# Nanobody variants against a DUF6538 domain-containing protein

The target is a DUF6538 domain-containing protein from Oceanospirillales.

Target sequence: MLHKLVQKHHPFVVLRGNTYYFRYALPLHLRKLGPTLPAEVKRSLSTDSFTEAVSMVGAKFPLIKLLRRCQDASVIQSLLGRLVDFSAQLKDWVDE

Starting nanobody, numbered sequentially along the chain: EVQLVESGGGLVQAGGSLRLSCVASGIIFWDSIMAWYRQPPGNERDWVATIFASLSEYADSVKGRFTVSRDNAKNTLYLQMNSLEPEDTATYYCWDFQHLIWGQGTLVTVSS

Co-folded model of the target and the binder:
């Protein structure tokens, strides 16, 4: 059990206690675009399943790719808001 | 009511082109993060392209061949598909990240 948890990792997925979290650290070149941009965003995935957590975060990959190309702080702020909203992706992936 | 309706699918020979459309109603289209996904027969849906404002990004498998665009006056999202290959055969769906809805899909069949 412990070896399985230690041997598994995924970008942007962190375990805190019994619950997986999404964590995205904003790259320095994006943070520089505006003084109000956060150093990171973080959100509970409300699951103790690594496989489910990876699936939920994987659904955010299109937004992460888009975010890397942003040059406008207000667009970055809007994308960060969408990035941490897991209500639809939890419903879509779990219910399917 | 919020709706997305895809169209433009069909049968096309390898090397050919198609343009898909997705007409949105009941949403604030200009502020939406929109995407195209595709579901090959017997497989899961795969991400194809995403657009927000003037930014767009693509899956590696379609980069250079597909172009996503939008016409905010017509509440329409487009996917221009060039140099089509049999592996592009799938049902194509549009998706709205903000309103969390799918369209009904449009089938693209690429023959060799």
């Amino acid at each position: 059990m412990l070896h399985k948890l230690v041997q598994k990792h995924h970008p942007f997925v962190v375990l805190r206690g019994n619950t997986y979290y999404f964590r995205y650290a904003l790259p320095l070149h994006l943070r520089k675009l505006g003084p109000t941009l956060p150093a990171e965003v973080k959100r509970s995935l409300s699951t103790d399943s690594f496989t489910e957590a990876v699936s939920m975060v994987g659904a955010k990959f299109p937004l992460i790719k888009l975010l890397r190309r942003c040059q406008d702080a207000s667009v970055i702020q809007s994308l960060l808001g969408r990035l941490v909203d897991f209500s639809a992706q939890l419903k879509d992936w779990v219910d399917e | 009511e919020v709706q997305l309706v895809e169209s433009g699918g069909g049968l096309v020979q390898a090397g050919g082109s198609l343009r898909l459309s997705c007409v949105a109603s009941g949403i604030i289209f200009w502020d939406s993060i929109m995407a195209w996904y595709r579901q090959p027969p017997g497989n899961e849906r795969d991400w194809v392209a995403t657009i927000f404002a003037s930014l767009s990004e693509y899956a590696d498998s379609v980069k250079g061949r597909f172009t996503v665009s939008r016409d905010n006056a017509k509440n329409t999202l487009y996917l221009q598909m060039n140099s089509l290959e049999p592996e592009d055969t799938a049902t194509y769906y549009c998706w709205d990240f903000q309103h969390l809805i799918w369209g009904q899909g449009t089938l693209v069949t690429v023959s060799s």

All structures and binding effects here are computed predictions, and experiments might show something different.

## Variant 1

Q: Indicate whether I33Q raises, lowers or preserves the binder's binding to the target.

A: It is predicted to lower it relative to the incumbent, the best design so far, which here is the starting nanobody. I33 in CDR1 rests against the target's L63, L79 and R82, whereas the variant cannot be placed reliably. A polar amide probably suits those leucines poorly. The swap is dropped.

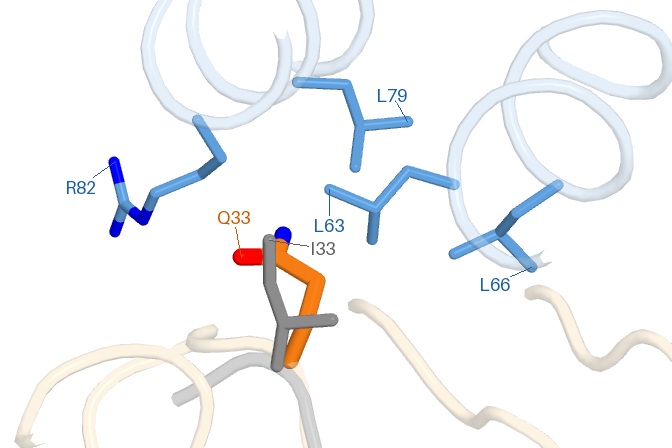
I33Q overlaid on the incumbent's pose near L63, L66, L79 and R82, with the old side chain gray, the new one orange and target residues blue. Only one of the repeated predictions is pictured each time, with dashes for its possible hydrogen bonds; the discussion ignores those that don't recur across predictions.

## Variant 2

Q: Thinking about S56T for the binder: is it worth it?

A: Probably not; binding is predicted to fall. S56 in CDR2 makes a backbone hydrogen bond to the target's R69, and the variant has no dependable binding pose. Threonine has the same backbone atoms, so the contacts do not explain the loss. S56 stays.

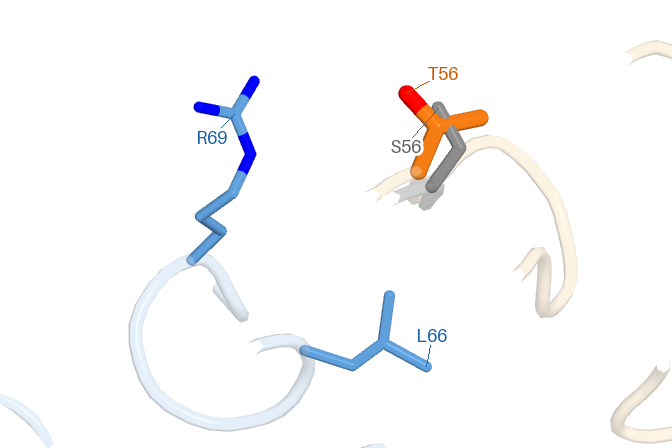
S56T beside target L66 and R69.

## Variant 3

Q: Good or bad for binding: Q98W?

A: Bad, by prediction. Q98 in CDR3 lies against the target's R82 and hydrogen-bonds to it. With tryptophan, the binder's placement becomes uncertain, perhaps because the large ring does not fit beside the arginine. The incumbent stands.

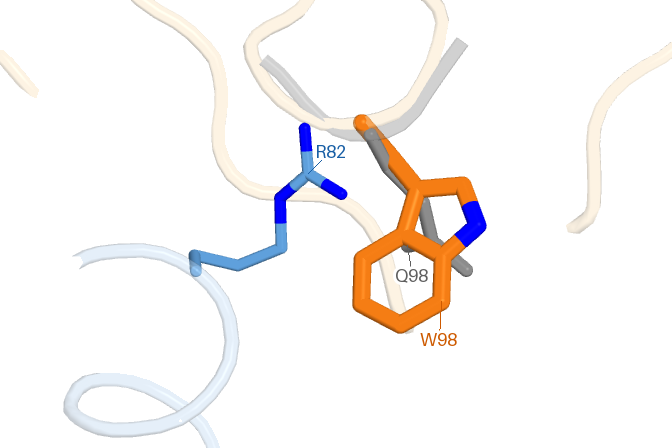
Q98W beside target R82.

## Variant 4

Q: Does I33Y + T50F + F52N + W95F improve binding, or is it a liability?

A: It is a predicted liability. In CDR2, F52 covers the target's V75, S78 and L79, while T50 only grazes P62 and L66. The binder's W95, in CDR3, has no steady contact. The variant yields no trustworthy complex. Losing the ring at 52 or enlarging 33 and 50 could be responsible, but the effects cannot be separated. None is kept.

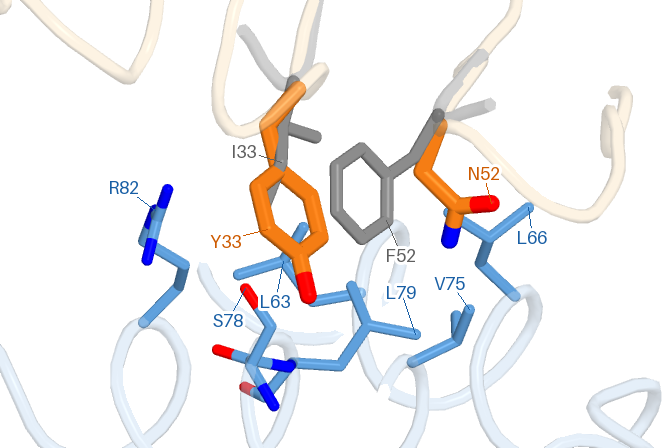
I33Y and F52N overlaid on the incumbent's pose, with target L63, L66, V75, S78, L79 and R82.

## Variant 5

Q: Indicate whether I33W + L55S + E57D + L100V raises, lowers or preserves binding.

A: It lowers predicted binding. In CDR2, L55 touches the target's L66, R69 and C70, and E57 touches K65 and L66. L100 in CDR3 meets the target's A88. No reliable pose emerges after the swaps. Bulk at 33 and lost hydrophobic surface at 55 are plausible causes, though neither is isolated. The set is discarded.

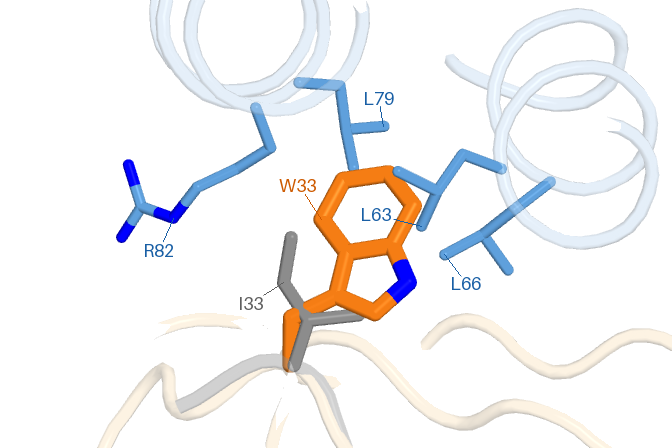
I33W overlaid on the incumbent's pose, with target L63, L66, L79 and R82.

## Variant 6

Q: Is I33N + E57W + F97L + L100G worth making?

A: Probably not, as weaker binding is expected. Besides changing the binder's contacts at 33, 57 and 100, this removes the CDR3 ring of F97 from the target's P62 and L63. The variant cannot be positioned with confidence. Several nonpolar contacts are disturbed together, so no single swap takes the blame. The starting design remains the incumbent.

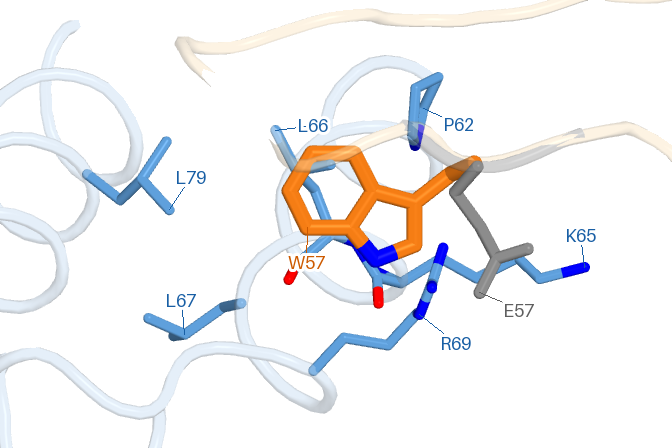
E57W overlaid on the incumbent's pose, with target P62, K65, L66, L67, R69 and L79.

## Variant 7

Q: Good or bad for binding: L100K?

A: Good, with a large predicted gain. Leucine touches only A88 in a target loop. Lysine instead forms a salt bridge with that loop's D85, hydrogen-bonds to S87 and lies along Q89. Its long, positively charged side chain appears to match this polar, acidic spot much better. The binder's E57 also gains contact with the target's R69. This variant becomes the incumbent.

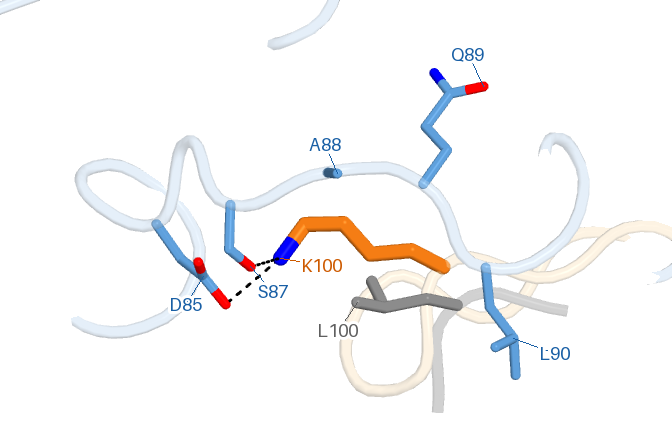
L100K with target D85, S87, A88, Q89 and L90.

## Variant 8

Q: Does E57I + K100E improve binding, or is it a liability?

A: It is predicted to be a severe liability. In the incumbent, E57 forms a salt bridge with the target's R69, and K100 with its D85. Isoleucine cannot pair with a charge, and glutamate would face another acid. The variant has no credible pose, probably reflecting one or both changes. Both are rejected.

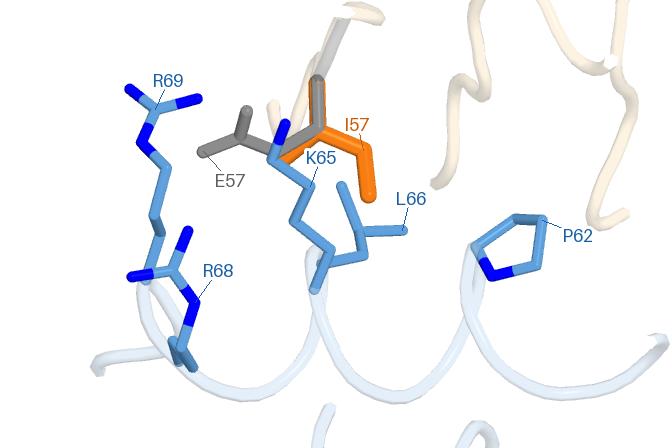
E57I overlaid on the incumbent's pose, with target P62, K65, L66, R68 and R69.

## Variant 9

Q: Indicate whether F52L raises, lowers or preserves binding.

A: It lowers predicted binding sharply. The binder's F52 spans V75, S78 and L79 on a target helix, and with leucine the pose is uncertain. Both side chains are hydrophobic, so the ring's broad, flat shape seems to matter. F52 stays.

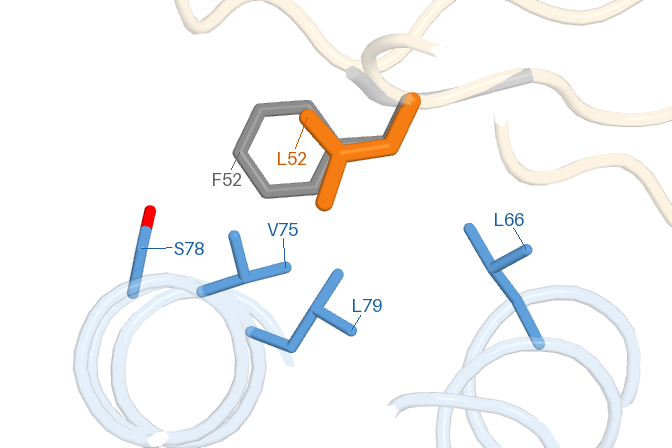
F52L with target L66, V75, S78 and L79.

## Variant 10

Q: Thinking about L55V + E57D: is it worth it?

A: Probably, yes; a gain in binding is predicted. V55 keeps leucine's contacts with the target's L66, R69 and C70. D57 gives up the target's L66 but forms salt bridges with K65 as well as R69, while the binder's D60 loses its own bridge to K65. The shorter acid may sit better between these basic residues, although the credit belongs to the pair. Both swaps join the incumbent.

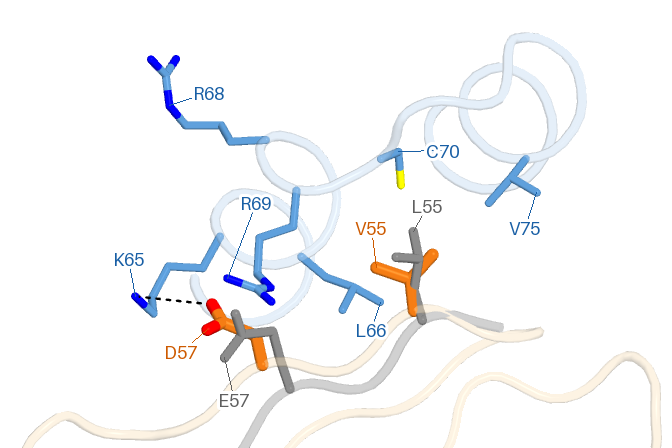
L55V and E57D with target K65, L66, R68, R69, C70 and V75.

## Variant 11

Q: Good or bad for binding: D57W?

A: Very bad, according to the prediction. The binder's D57 pairs with the target's K65 and R69. Tryptophan removes the negative charge and adds bulk, and no convincing complex results. This lone swap suggests that the site favors a compact acid, so D57 is retained.

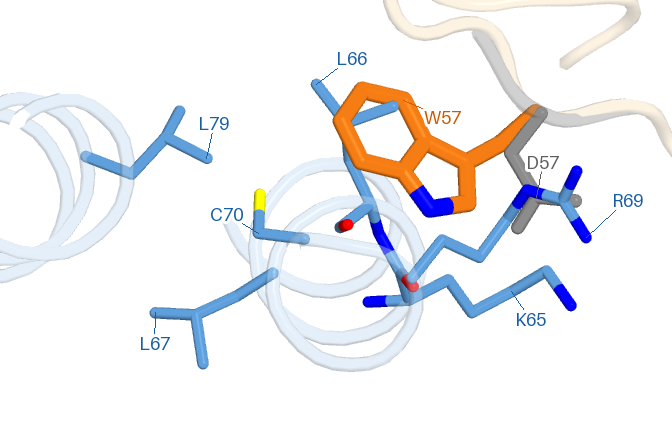
D57W overlaid on the incumbent's pose, with target K65, L66, L67, R69, C70 and L79.

## Variant 12

Q: Does Q98N improve binding, or is it a liability?

A: It improves predicted binding. By now Q98 simply rests against the target's R82, without its original hydrogen bond, and N98 does the same. The contacts therefore leave the gain unexplained, though a preference for a smaller side chain would also fit the Q98W result. N98 is carried forward.

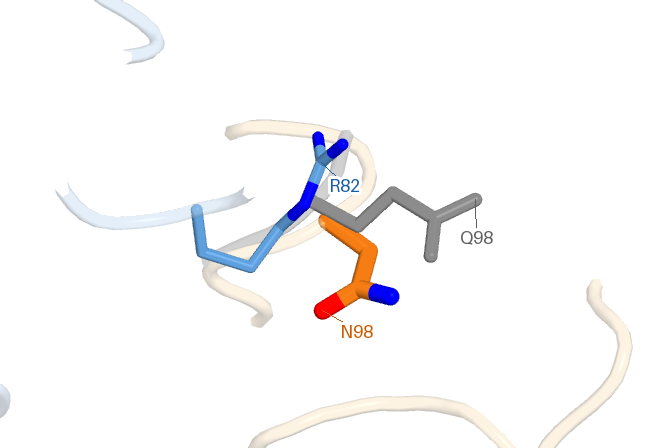
Q98N beside target R82, with the old binder overlaid on the new pose.

## Variant 13

Q: Indicate whether W30S raises, lowers or preserves binding.

A: It roughly preserves it in the prediction. Neither residue at this CDR1 position touches the target consistently. The binder's K100 loses a hydrogen bond to the backbone of the target's S87, with no clear cost. The incumbent is unchanged.

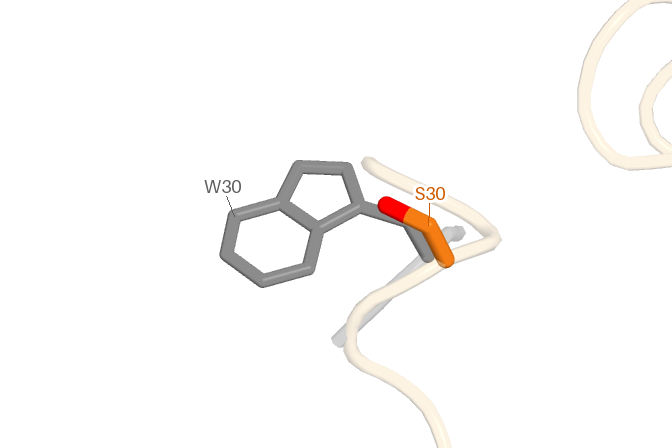
W30S, with no target residue close enough to draw.

## Variant 14

Q: Is F97Q worth making?

A: Probably not; binding is predicted to fall steeply. The binder's F97 sits against P62 and L63, a nonpolar patch on a target helix. With glutamine, the binder has no reliable placement. A flexible, polar side chain presumably covers that patch far less well than the ring, which is kept.

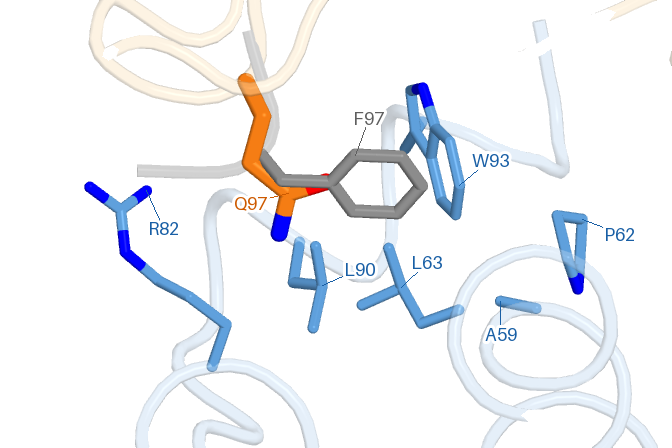
F97Q with target A59, P62, L63, R82, L90 and W93.

## Variant 15

Q: Good or bad for binding: I33F + V55Y + D57R + K100I?

A: Bad, with a large predicted loss. Rings replace the compact binder side chains at 33 and 55. Arginine replaces the acid paired with the target's K65, and isoleucine cannot make lysine's polar bonds to the target's D85 and S87. Any of these might explain why the pose becomes uncertain. None is adopted.

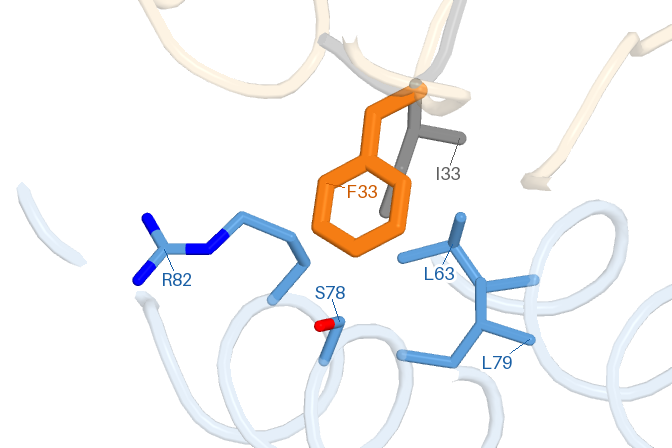
I33F overlaid on the incumbent's pose, with target L63, S78, L79 and R82.

## Variant 16

Q: Does I33V + F52L + H99T + K100Y improve binding, or is it a liability?

A: It is a predicted liability. V33 keeps the target's L63 and L79 but loses R82, and L52 keeps V75 and L79 but loses S78. Position 99 in CDR3 has no steady contact before or after. Y100 trades lysine's salt bridge and other contacts for hydrogen bonds to the target's K60 and D85 backbone, and touches A88. The binder's D57 gains contact with the target's L66.

Unlike F52L alone, this combination has a defined pose, so that swap's effect seems to depend on its surroundings. The lost ring and salt bridge remain likely costs, and the incumbent stands.

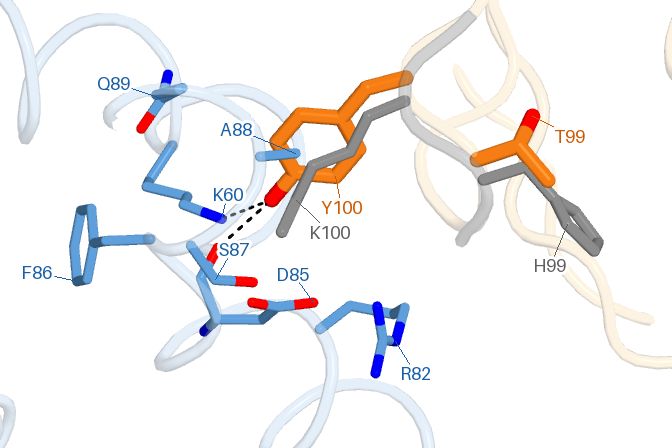
K100Y and H99T with target K60, R82, D85, F86, S87, A88 and Q89.

## Variant 17

Q: Indicate whether S32H raises, lowers or preserves binding.

A: It is expected to preserve it, more or less. Neither serine nor histidine at this CDR1 position makes lasting contact with the target, which probably explains the indifference. S32 stays.

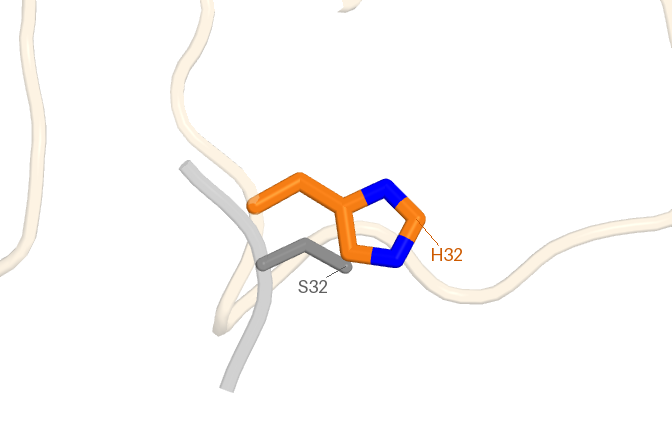
S32H, with no target residue close enough to draw.

## Variant 18

Q: Thinking about I28D + W30S + I33V + A53K: is it worth it?

A: Probably, yes; stronger binding is predicted. CDR1 positions 28 and 30 have no steady target contact either way. V33 holds on to the target's L63 and L79 while releasing R82, and K53 in CDR2 only brushes the target's V75, as alanine does. No new contact explains the gain. W30S is about neutral alone and the others are not isolated, so all four swaps enter the incumbent with shared credit.

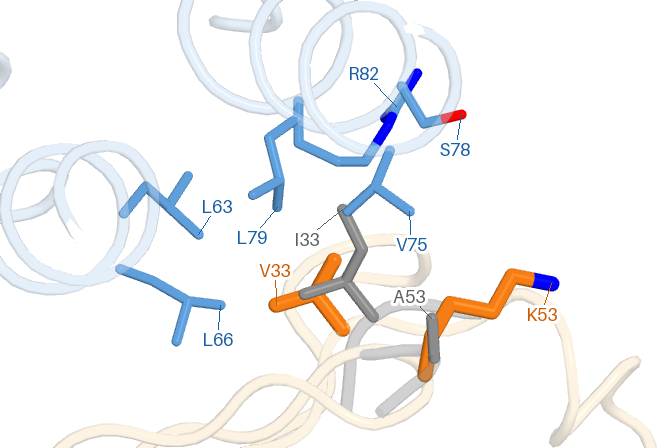
I33V and A53K with target L63, L66, V75, S78, L79 and R82.

## Variant 19

Q: Good or bad for binding: H99T?

A: Neither, in the prediction. The binder's H99 has no steady target contact, whereas T99 touches the target's L90 and forms a backbone-to-backbone hydrogen bond with it. Extra contacts evidently need not bring a better outcome. H99 is retained.

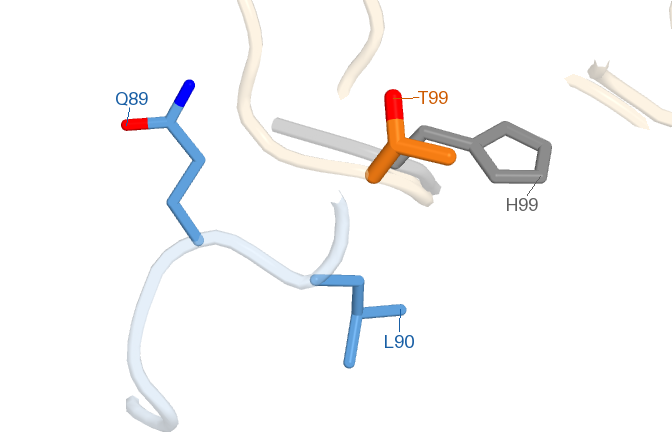
H99T with target Q89 and L90.

## The resulting design

The best design overall is variant 18, which carries I28D + W30S + I33V + A53K + L55V + E57D + Q98N + L100K. Its interface is modelled with confidence, and it is predicted to bind far better than the starting nanobody.

Final sequence: EVQLVESGGGLVQAGGSLRLSCVASGIDFSDSVMAWYRQPPGNERDWVATIFKSVSDYADSVKGRFTVSRDNAKNTLYLQMNSLEPEDTATYYCWDFNHKIWGQGTLVTVSS

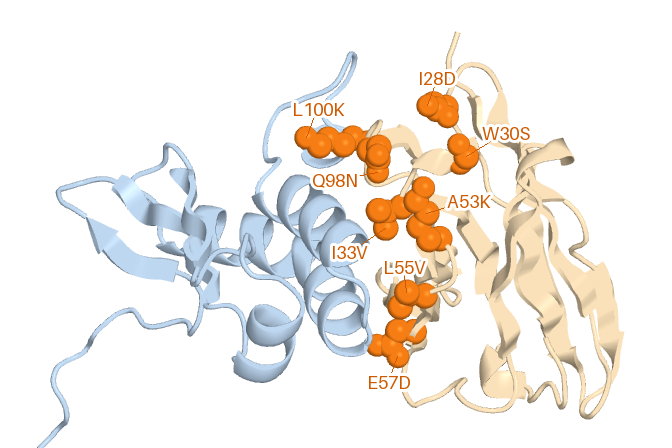
The whole final complex, with the target pale blue, the binder pale orange and side chains that differ from the start as orange spheres.

## What this target wants

On the target's helices, the predictions favor hydrophobic side chains of the right shape: binder F52 against V75, S78 and L79, F97 against P62 and L63, and a branched aliphatic residue at 33 against L63 and L79. V55 covers the target's L66, R69 and C70. The binder's W47 also meets the target's P62 and K65, and its W95 and W102 meet W93, although these tryptophans are not tested individually.

Around that core, the predictions favor complementary charge. Lysine at binder position 100, facing the target's D85 loop, gives the clearest single gain, and aspartate at 57 suits the target's K65 and R69. Serine is preferred to threonine at binder position 56, and asparagine to glutamine at 98. The swaps tried alone at 30, 32 and 99 matter little.

The predictions argue against replacing either phenylalanine, putting a polar residue at 33, placing tryptophan at 57 or 98, or giving up the charge at 57 or 100. Aromatic residues at 33 also look unfavorable, though that evidence comes only from combined swaps.